Side-chain swaps in a nanobody directed at a DUF6382 protein

The target was a DUF6382 domain-containing protein from Lachnospiraceae, or possibly one domain of it: MQIDYKRDLNHTYVILQEEKEPDTASYQIRMLLTNAIPGLLDCKIGKMDDKTLFYYEVTSKQSLQSVFEQRSIGAEALRKLFEQLLDLLEELGQYLLAPDGLVLQPELVFADANLENFSFCYLPGKQGHTGCFQKQIRELMEYLLPKLDHQEQDAVVLGYGLYREISAEIFSVEMIQALLYQTGKEKKETTEQEGKERPRACLKNI

The starting binder was a 112-residue nanobody: EVQLVESGGGLVQAGGSLRLSCVASGITSLRSVWAWYRQPPGNERDWVATIIRGATFPADSVKGRFTVSRDNAKNTLYLQMNSLEPEDTATYYCWDFRGRIWGQGTLVTVSS

This is the structural model for those sequences.
Amino acid sequence: MQIDYKRDLNHTYVILQEEKEPDTASYQIRMLLTNAIPGLLDCKIGKMDDKTLFYYEVTSKQSLQSVFEQRSIGAEALRKLFEQLLDLLEELGQYLLAPDGLVLQPELVFADANLENFSFCYLPGKQGHTGCFQKQIRELMEYLLPKLDHQEQDAVVLGYGLYREISAEIFSVEMIQALLYQTGKEKKETTEQEGKERPRACLKNI
Amino acid sequence: EVQLVESGGGLVQAGGSLRLSCVASGITSLRSVWAWYRQPPGNERDWVATIIRGATFPADSVKGRFTVSRDNAKNTLYLQMNSLEPEDTATYYCWDFRGRIWGQGTLVTVSS
Repeated sequence: MQIDYKRDLNHTYVILQEEKEPDTASYQIRMLLTNAIPGLLDCKIGKMDDKTLFYYEVTSKQSLQSVFEQRSIGAEALRKLFEQLLDLLEELGQYLLAPDGLVLQPELVFADANLENFSFCYLPGKQGHTGCFQKQIRELMEYLLPKLDHQEQDAVVLGYGLYREISAEIFSVEMIQALLYQTGKEKKETTEQEGKERPRACLKNI
Repeated sequence: EVQLVESGGGLVQAGGSLRLSCVASGITSLRSVWAWYRQPPGNERDWVATIIRGATFPADSVKGRFTVSRDNAKNTLYLQMNSLEPEDTATYYCWDFRGRIWGQGTLVTVSS
């Protein structure tokens, strides 16, 4: 897979070229070109010297690699990333698109400036590679773990908890969903309790 | 009740080495997520390194100089610190994710 970038005055594109020329009449390409799949970047096909190029519009977005070069990731952004990735898996299922077609390299996952919305590339030629999704999500998490805000206990607990589940021999979306729910519930209860009472008594250890 | 006890701190000259230990009582899981943090004088605690399922993740400031490891038979987490610099002067703490518990810390002083 070859990766190029193109920027003009008003637009920025990431351009992907597969090693093998794709079948442009395939079901997968047709679904990508004719549908706005929530969570995927808008995709267009072009040709240059009889080579098919996939254009992904990333205007006003930054890759995770660019964002986290100088910043840390907190619990809220990490939760949103994984929640949106899981929502995308459900959307792909409705279009009969395999998760292995997702591109999860930090250079090719994009976020808005506020880290509230994440956008993904889908590359049809990656489908049929069993285990590609699990390998990519593990590698993405390995990239993110040193970038965690280690001053935020919720970020640390969530981040390393997710990695433990992702790196297990049996990957389970349900376990990831449960972890996202559990840490969200725990945070809400702690915040409500601190907001309601503040006696000068010693805080409990741990 | 879970307790964490750090040891191995002391005074060392720049360029020297120390190995810190953290012994956990009441924790027996090899799958625990353990981390080292440090608190320089007058500053906030900073993350140093984490170990999870045998994988290790060091902070950039200590990568290549510090190595985290565990001895499961002794229920002990280690931090091997090499090529110490005065900026490494801090109280070092271990932290256990499941209990959300801190130890009391061990002081490391690196003299120039």

The site was largely helical. The binder's CDR2 covered the target's Y160, Y163 and R164 and reached E142, L145 and P146, while CDR3 met Q153, D154, V156 and V157. Framework residues touched a target loop at H150 and Q151. Numbering runs sequentially along each chain and follows no antibody scheme. All structures and binding outcomes here were computed by a model, and none was measured.

Round 1. For the I52L variant, the predicted strength of binding persisted. Leucine at this CDR2 position lay against the target's Y160, Y163 and R164, as isoleucine had. Moving the branch point of an equally large hydrophobic side chain apparently mattered little, and I52 stayed.

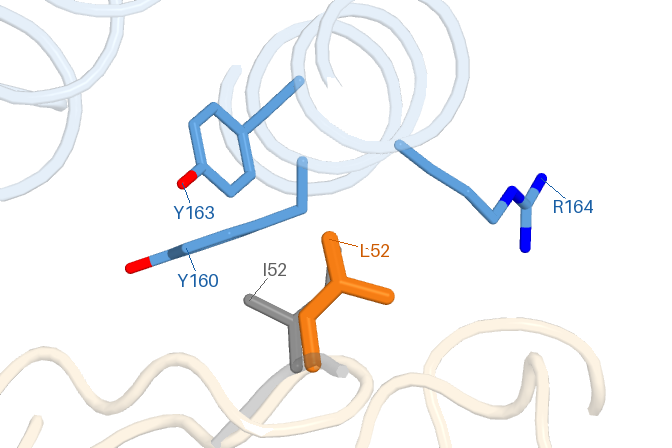
I52L beside target Y160, Y163 and R164, with the old side chain gray, the new one orange and target residues blue. Only one of the repeated predictions is pictured each time, with dashes for its possible hydrogen bonds; the text follows the consensus of the predictions, so the two can differ.

Round 2. Predicted affinity after R31D improved. The CDR1 arginine had only grazed the target's R164, whereas aspartate hydrogen-bonded to it through the binder's backbone. Removing a positive charge near R164 may have eased repulsion. D31 entered the working design.

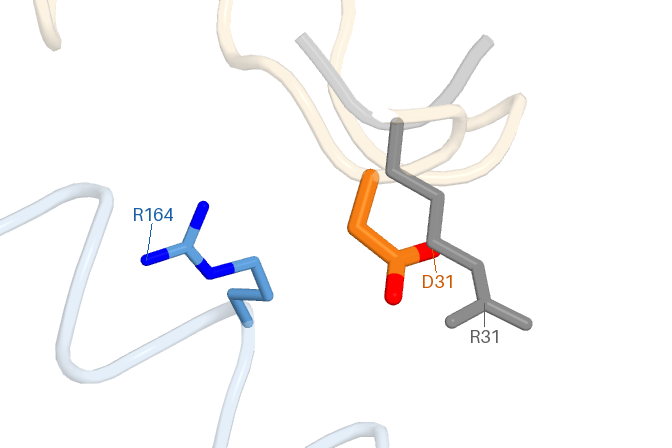
R31D beside target R164.

Round 3. Our model estimated that I52V boosted binding. Valine touched the same target residues, Y160, Y163 and R164, so the contacts alone did not explain the gain. With one carbon fewer than isoleucine or leucine, it may have fitted a tight space more comfortably. V52 was kept.

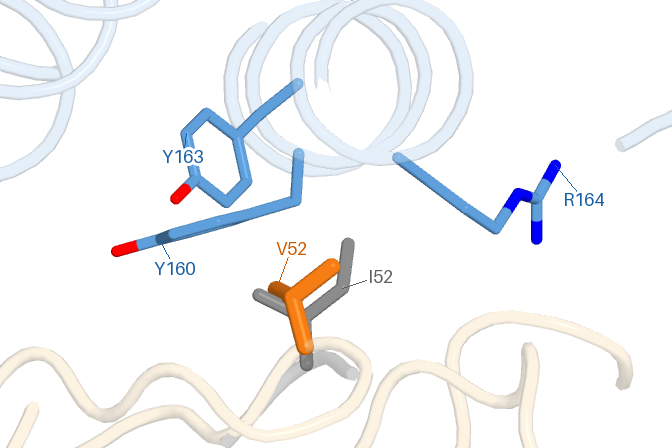
I52V against target Y160, Y163 and R164.

Round 4. For the V33I variant, computed binding strength held steady. The longer CDR1 side chain stayed on the target's Y160 and also reached R164, but the binder's R53 stopped packing there. One contact seemingly replaced another, and V33 remained.

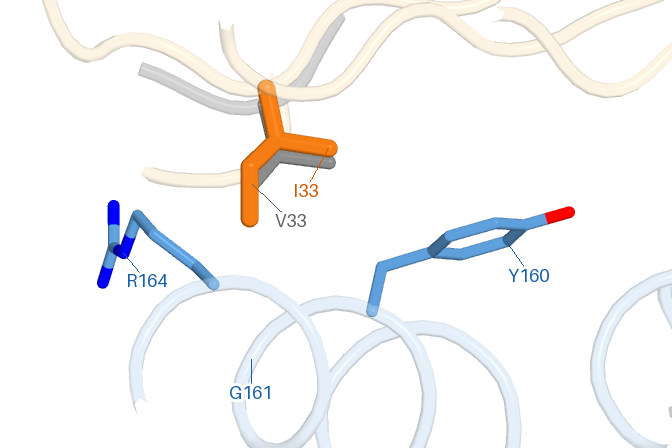
V33I near target Y160, G161 and R164.

Round 5. Modelled affinity after F57V was reduced. The CDR2 phenylalanine had spanned the target's E142, L145, Y160 and Y163, while valine reached only L145 and P146. Losing the ring's broad contact with both tyrosines was a plausible cost in this pose, and F57 stayed.

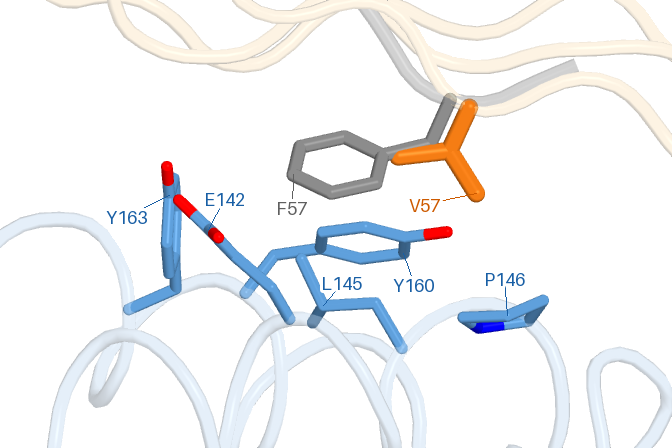
F57V among target E142, L145, P146, Y160 and Y163.

Round 6. Our model estimated that A55S left binding about the same. Serine preserved this CDR2 position's contact with the target's Y163 and added a hydrogen bond to it. Such a bond may only repay the cost of taking a hydroxyl out of water. A55 was retained.

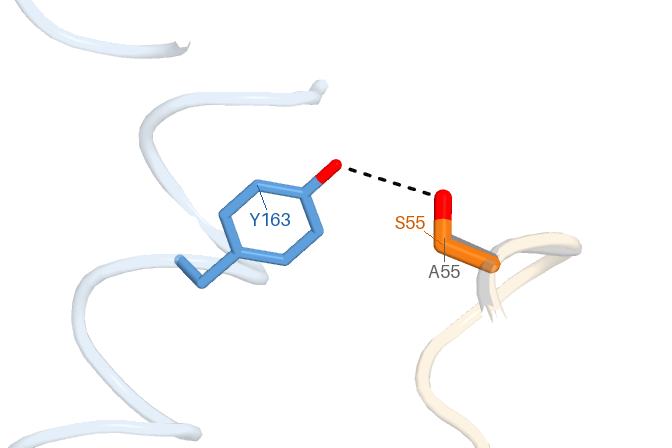
A55S beside target Y163.

Round 7. For the V52F variant, predicted binding strength shrank sharply. Phenylalanine touched the target's Y163 and R164 but lost Y160, and the binder's neighboring R53 lost both its packing on R164 and its hydrogen bond to that residue's backbone. The ring was probably too bulky for a space that favored valine over isoleucine. V52 stayed.

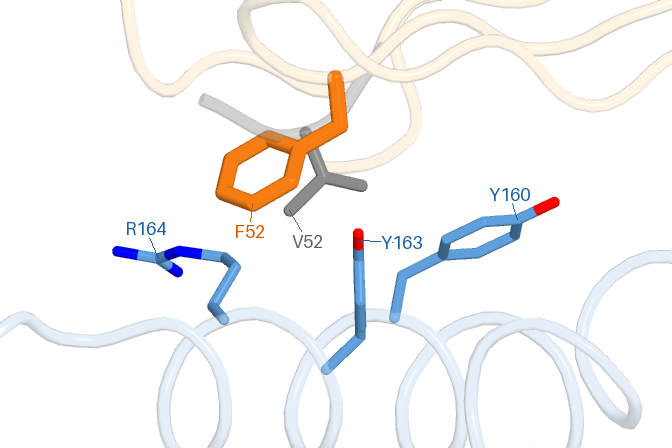
V52F near target Y160, Y163 and R164.

Round 8. Predicted affinity after the paired CDR3 swaps F97V and R98D improved. Valine kept the target's V156 and V157 but gave up Y160. Aspartate formed a salt bridge with the target's R164, where arginine had made no lasting contact. The pairing of charges was chemically favorable, but the pose also shifted, and neither swap could be credited alone. Both joined the working design.

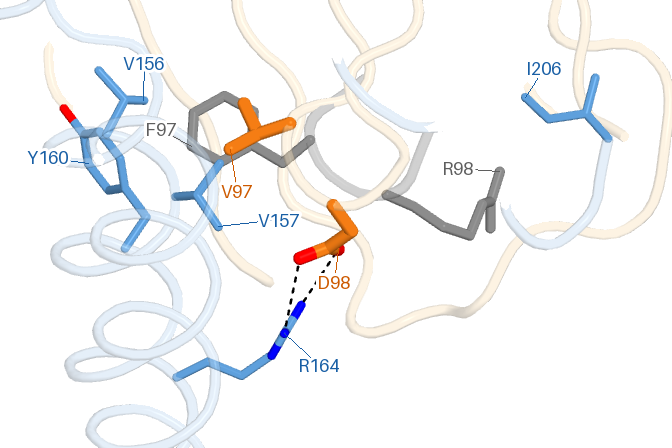
F97V and R98D near target V156, V157, Y160 and R164.

Round 9. Our model estimated that F57V, made on the new working design, did not appreciably change binding. Valine again exchanged the target's E142 and both tyrosines for P146 while keeping L145. The pose moved, and the binder's V52 left Y160. These losses did not explain the tolerance, though the altered CDR3 may have made the ring less necessary. F57 was retained.

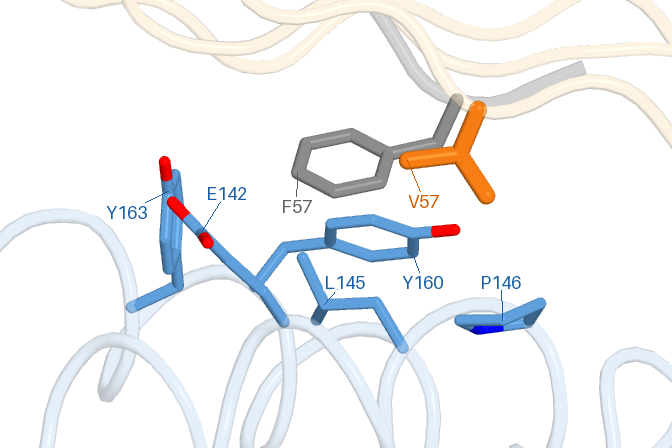
F57V beside target E142, L145, P146, Y160 and Y163.

Round 10. For the D31S variant, modelled binding strength persisted. Serine lost the aspartate's packing and backbone hydrogen bond with the target's R164, and the binder's F57 left E142. In possible compensation, the binder's S32 and V33 settled against R164, and W95 reached V157. With D98 present, a second acid may have been dispensable, but D31 stayed.

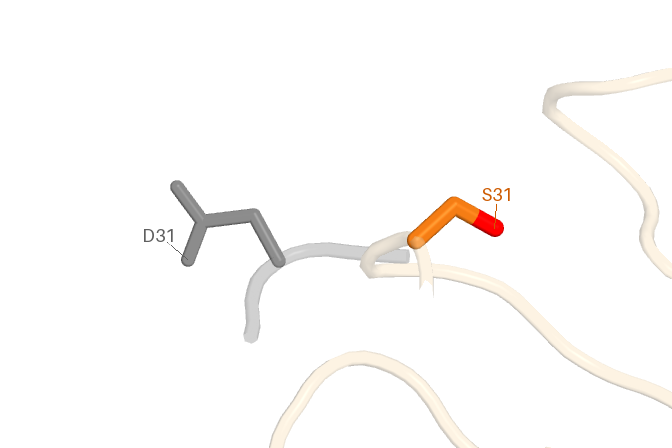
D31S, with the old binder laid onto the new pose and no target residue close enough to draw.

Round 11. Computed affinity after V33I was again essentially unchanged. Isoleucine added the target's R164 to the existing Y160 contact, this time at no cost to other contacts. The extra carbon appeared to fit without contributing much, and V33 was kept.

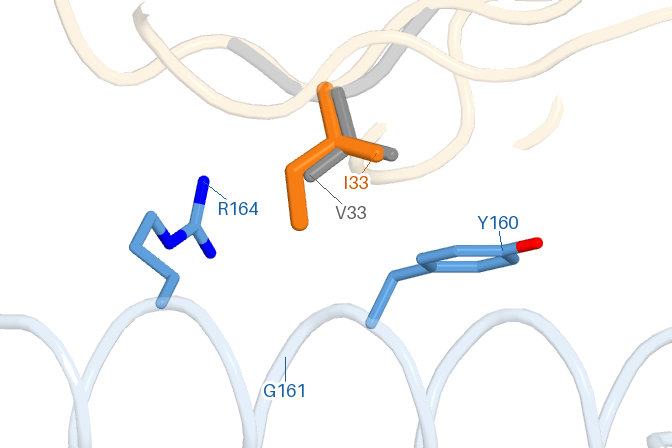
V33I beside target Y160, G161 and R164.

Round 12. Our model estimated that V33I and F57V together left binding much as it was. I33 touched the target's Y160 and R164, while V57 met L145, P146 and Y160 but lacked the ring's contacts with E142 and Y163. The pose shifted, and the binder's V52 lost Y160. Two swaps tolerated separately offered no advantage together, and neither was adopted.

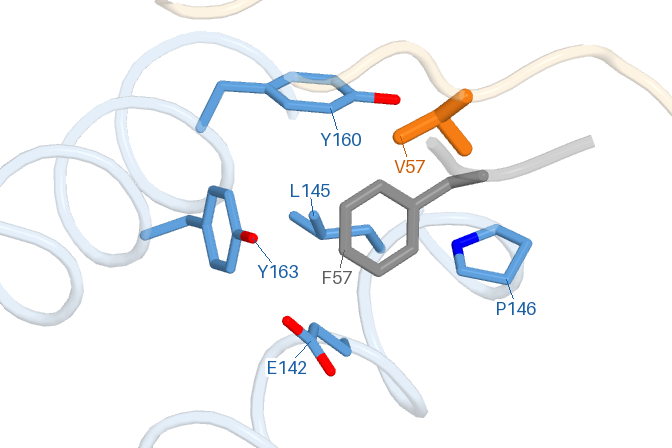
F57V, one of the two swaps, near target E142, L145, P146, Y160 and Y163.

Round 13. For the R53L variant, the expected strength of binding held level. In CDR2, leucine rested against the target's R164 in place of arginine's hydrogen bond to its backbone. As the pose shifted, the binder's V52 left Y160 and its R100 lost a salt bridge to E186. Nonpolar packing may have offset these losses. R53 remained.

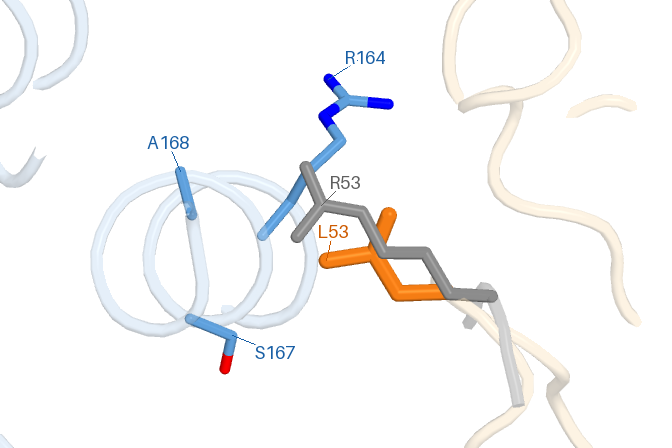
R53L near target R164, S167 and A168.

Round 14. Predicted affinity after T28L was about the same. Neither threonine nor leucine at this CDR1 position made a stable contact with the target, so the added hydrophobic surface presumably had nothing to cover. T28 stayed.

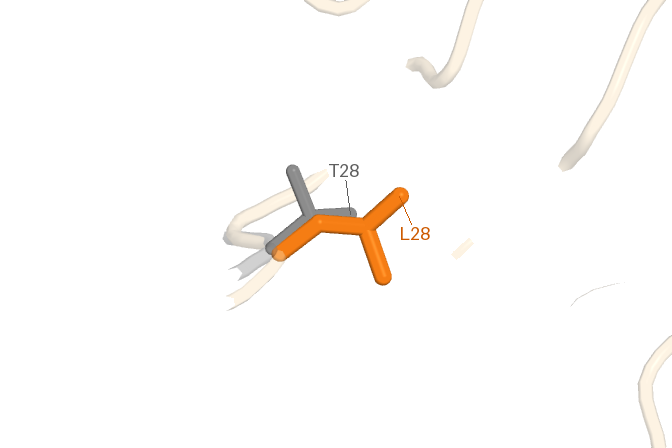
T28L, with no target residue close enough to draw.

Round 15. Our model estimated that combining R53L with F57V made little difference to binding. L53 replaced the hydrogen bond to the target's R164 with packing, and V57 touched only L145 and P146. The binder's V52 also lost R164, and A55 lost Y163. The contacts did not reveal why this thinner CDR2 interface sufficed, and the working design stood.

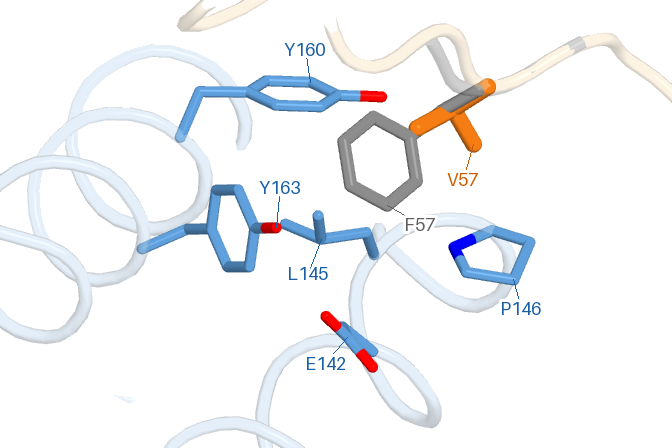
F57V, one of the paired swaps, among target E142, L145, P146, Y160 and Y163.

Round 16. For the R100L variant, predicted binding strength persisted. The CDR3 arginine had formed salt bridges with the target's D154 and E186 and lain against V157, whereas leucine touched only Q153. Those bridges may have been worth little in competition with water. R100 was kept.

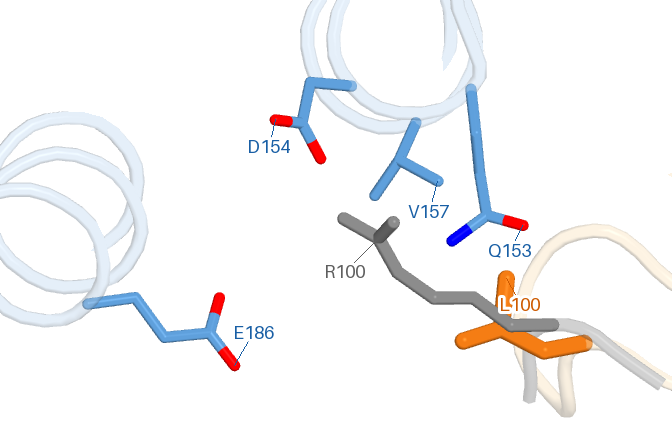
R100L near target Q153, D154, V157 and E186.

The best design carried R31D, I52V, F97V and R98D. It was predicted to bind far better than the starting nanobody, and its interface was modelled with confidence.

Its sequence was: EVQLVESGGGLVQAGGSLRLSCVASGITSLDSVWAWYRQPPGNERDWVATIVRGATFPADSVKGRFTVSRDNAKNTLYLQMNSLEPEDTATYYCWDVDGRIWGQGTLVTVSS

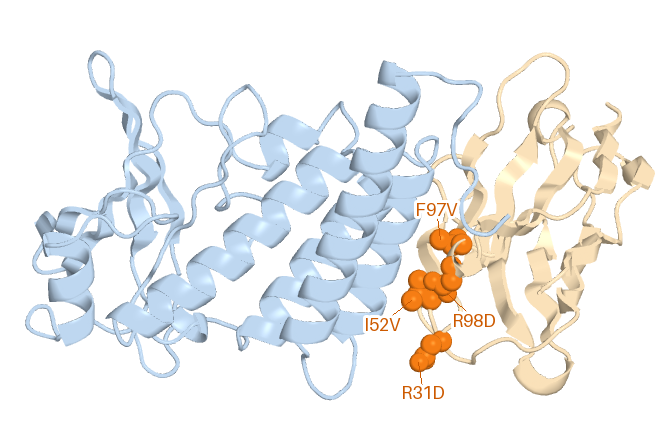
The final complex, with the target pale blue, the binder pale orange and side chains that differ from the start shown as orange spheres.

The predictions favored a close fit around the target's Y160, Y163 and R164. Binder position 52 did best with compact valine, and an aromatic ring there was the clearest thing to avoid. Near R164, designs improved when arginines at binder positions 31 and 98 became aspartates, although serine later served equally at 31, and D98 was only tested together with V97, which covered the target's V156 and V157.

At binder position 57, phenylalanine was the safer choice, since valine matched it only after CDR3 had changed. The binder's T50 hydrogen-bonded to Y160, W95 covered Q153 and V156, and Y37, R45 and W47 held the region around P146, H150 and Q151, but their importance went untested. Leucine at 28, 53 or 100, isoleucine at 33 and serine at 55 brought no predicted gain. Overall, the predictions favored small hydrophobic side chains at the center of the site and acidic rather than basic ones at 31 and 98, beside the target's R164.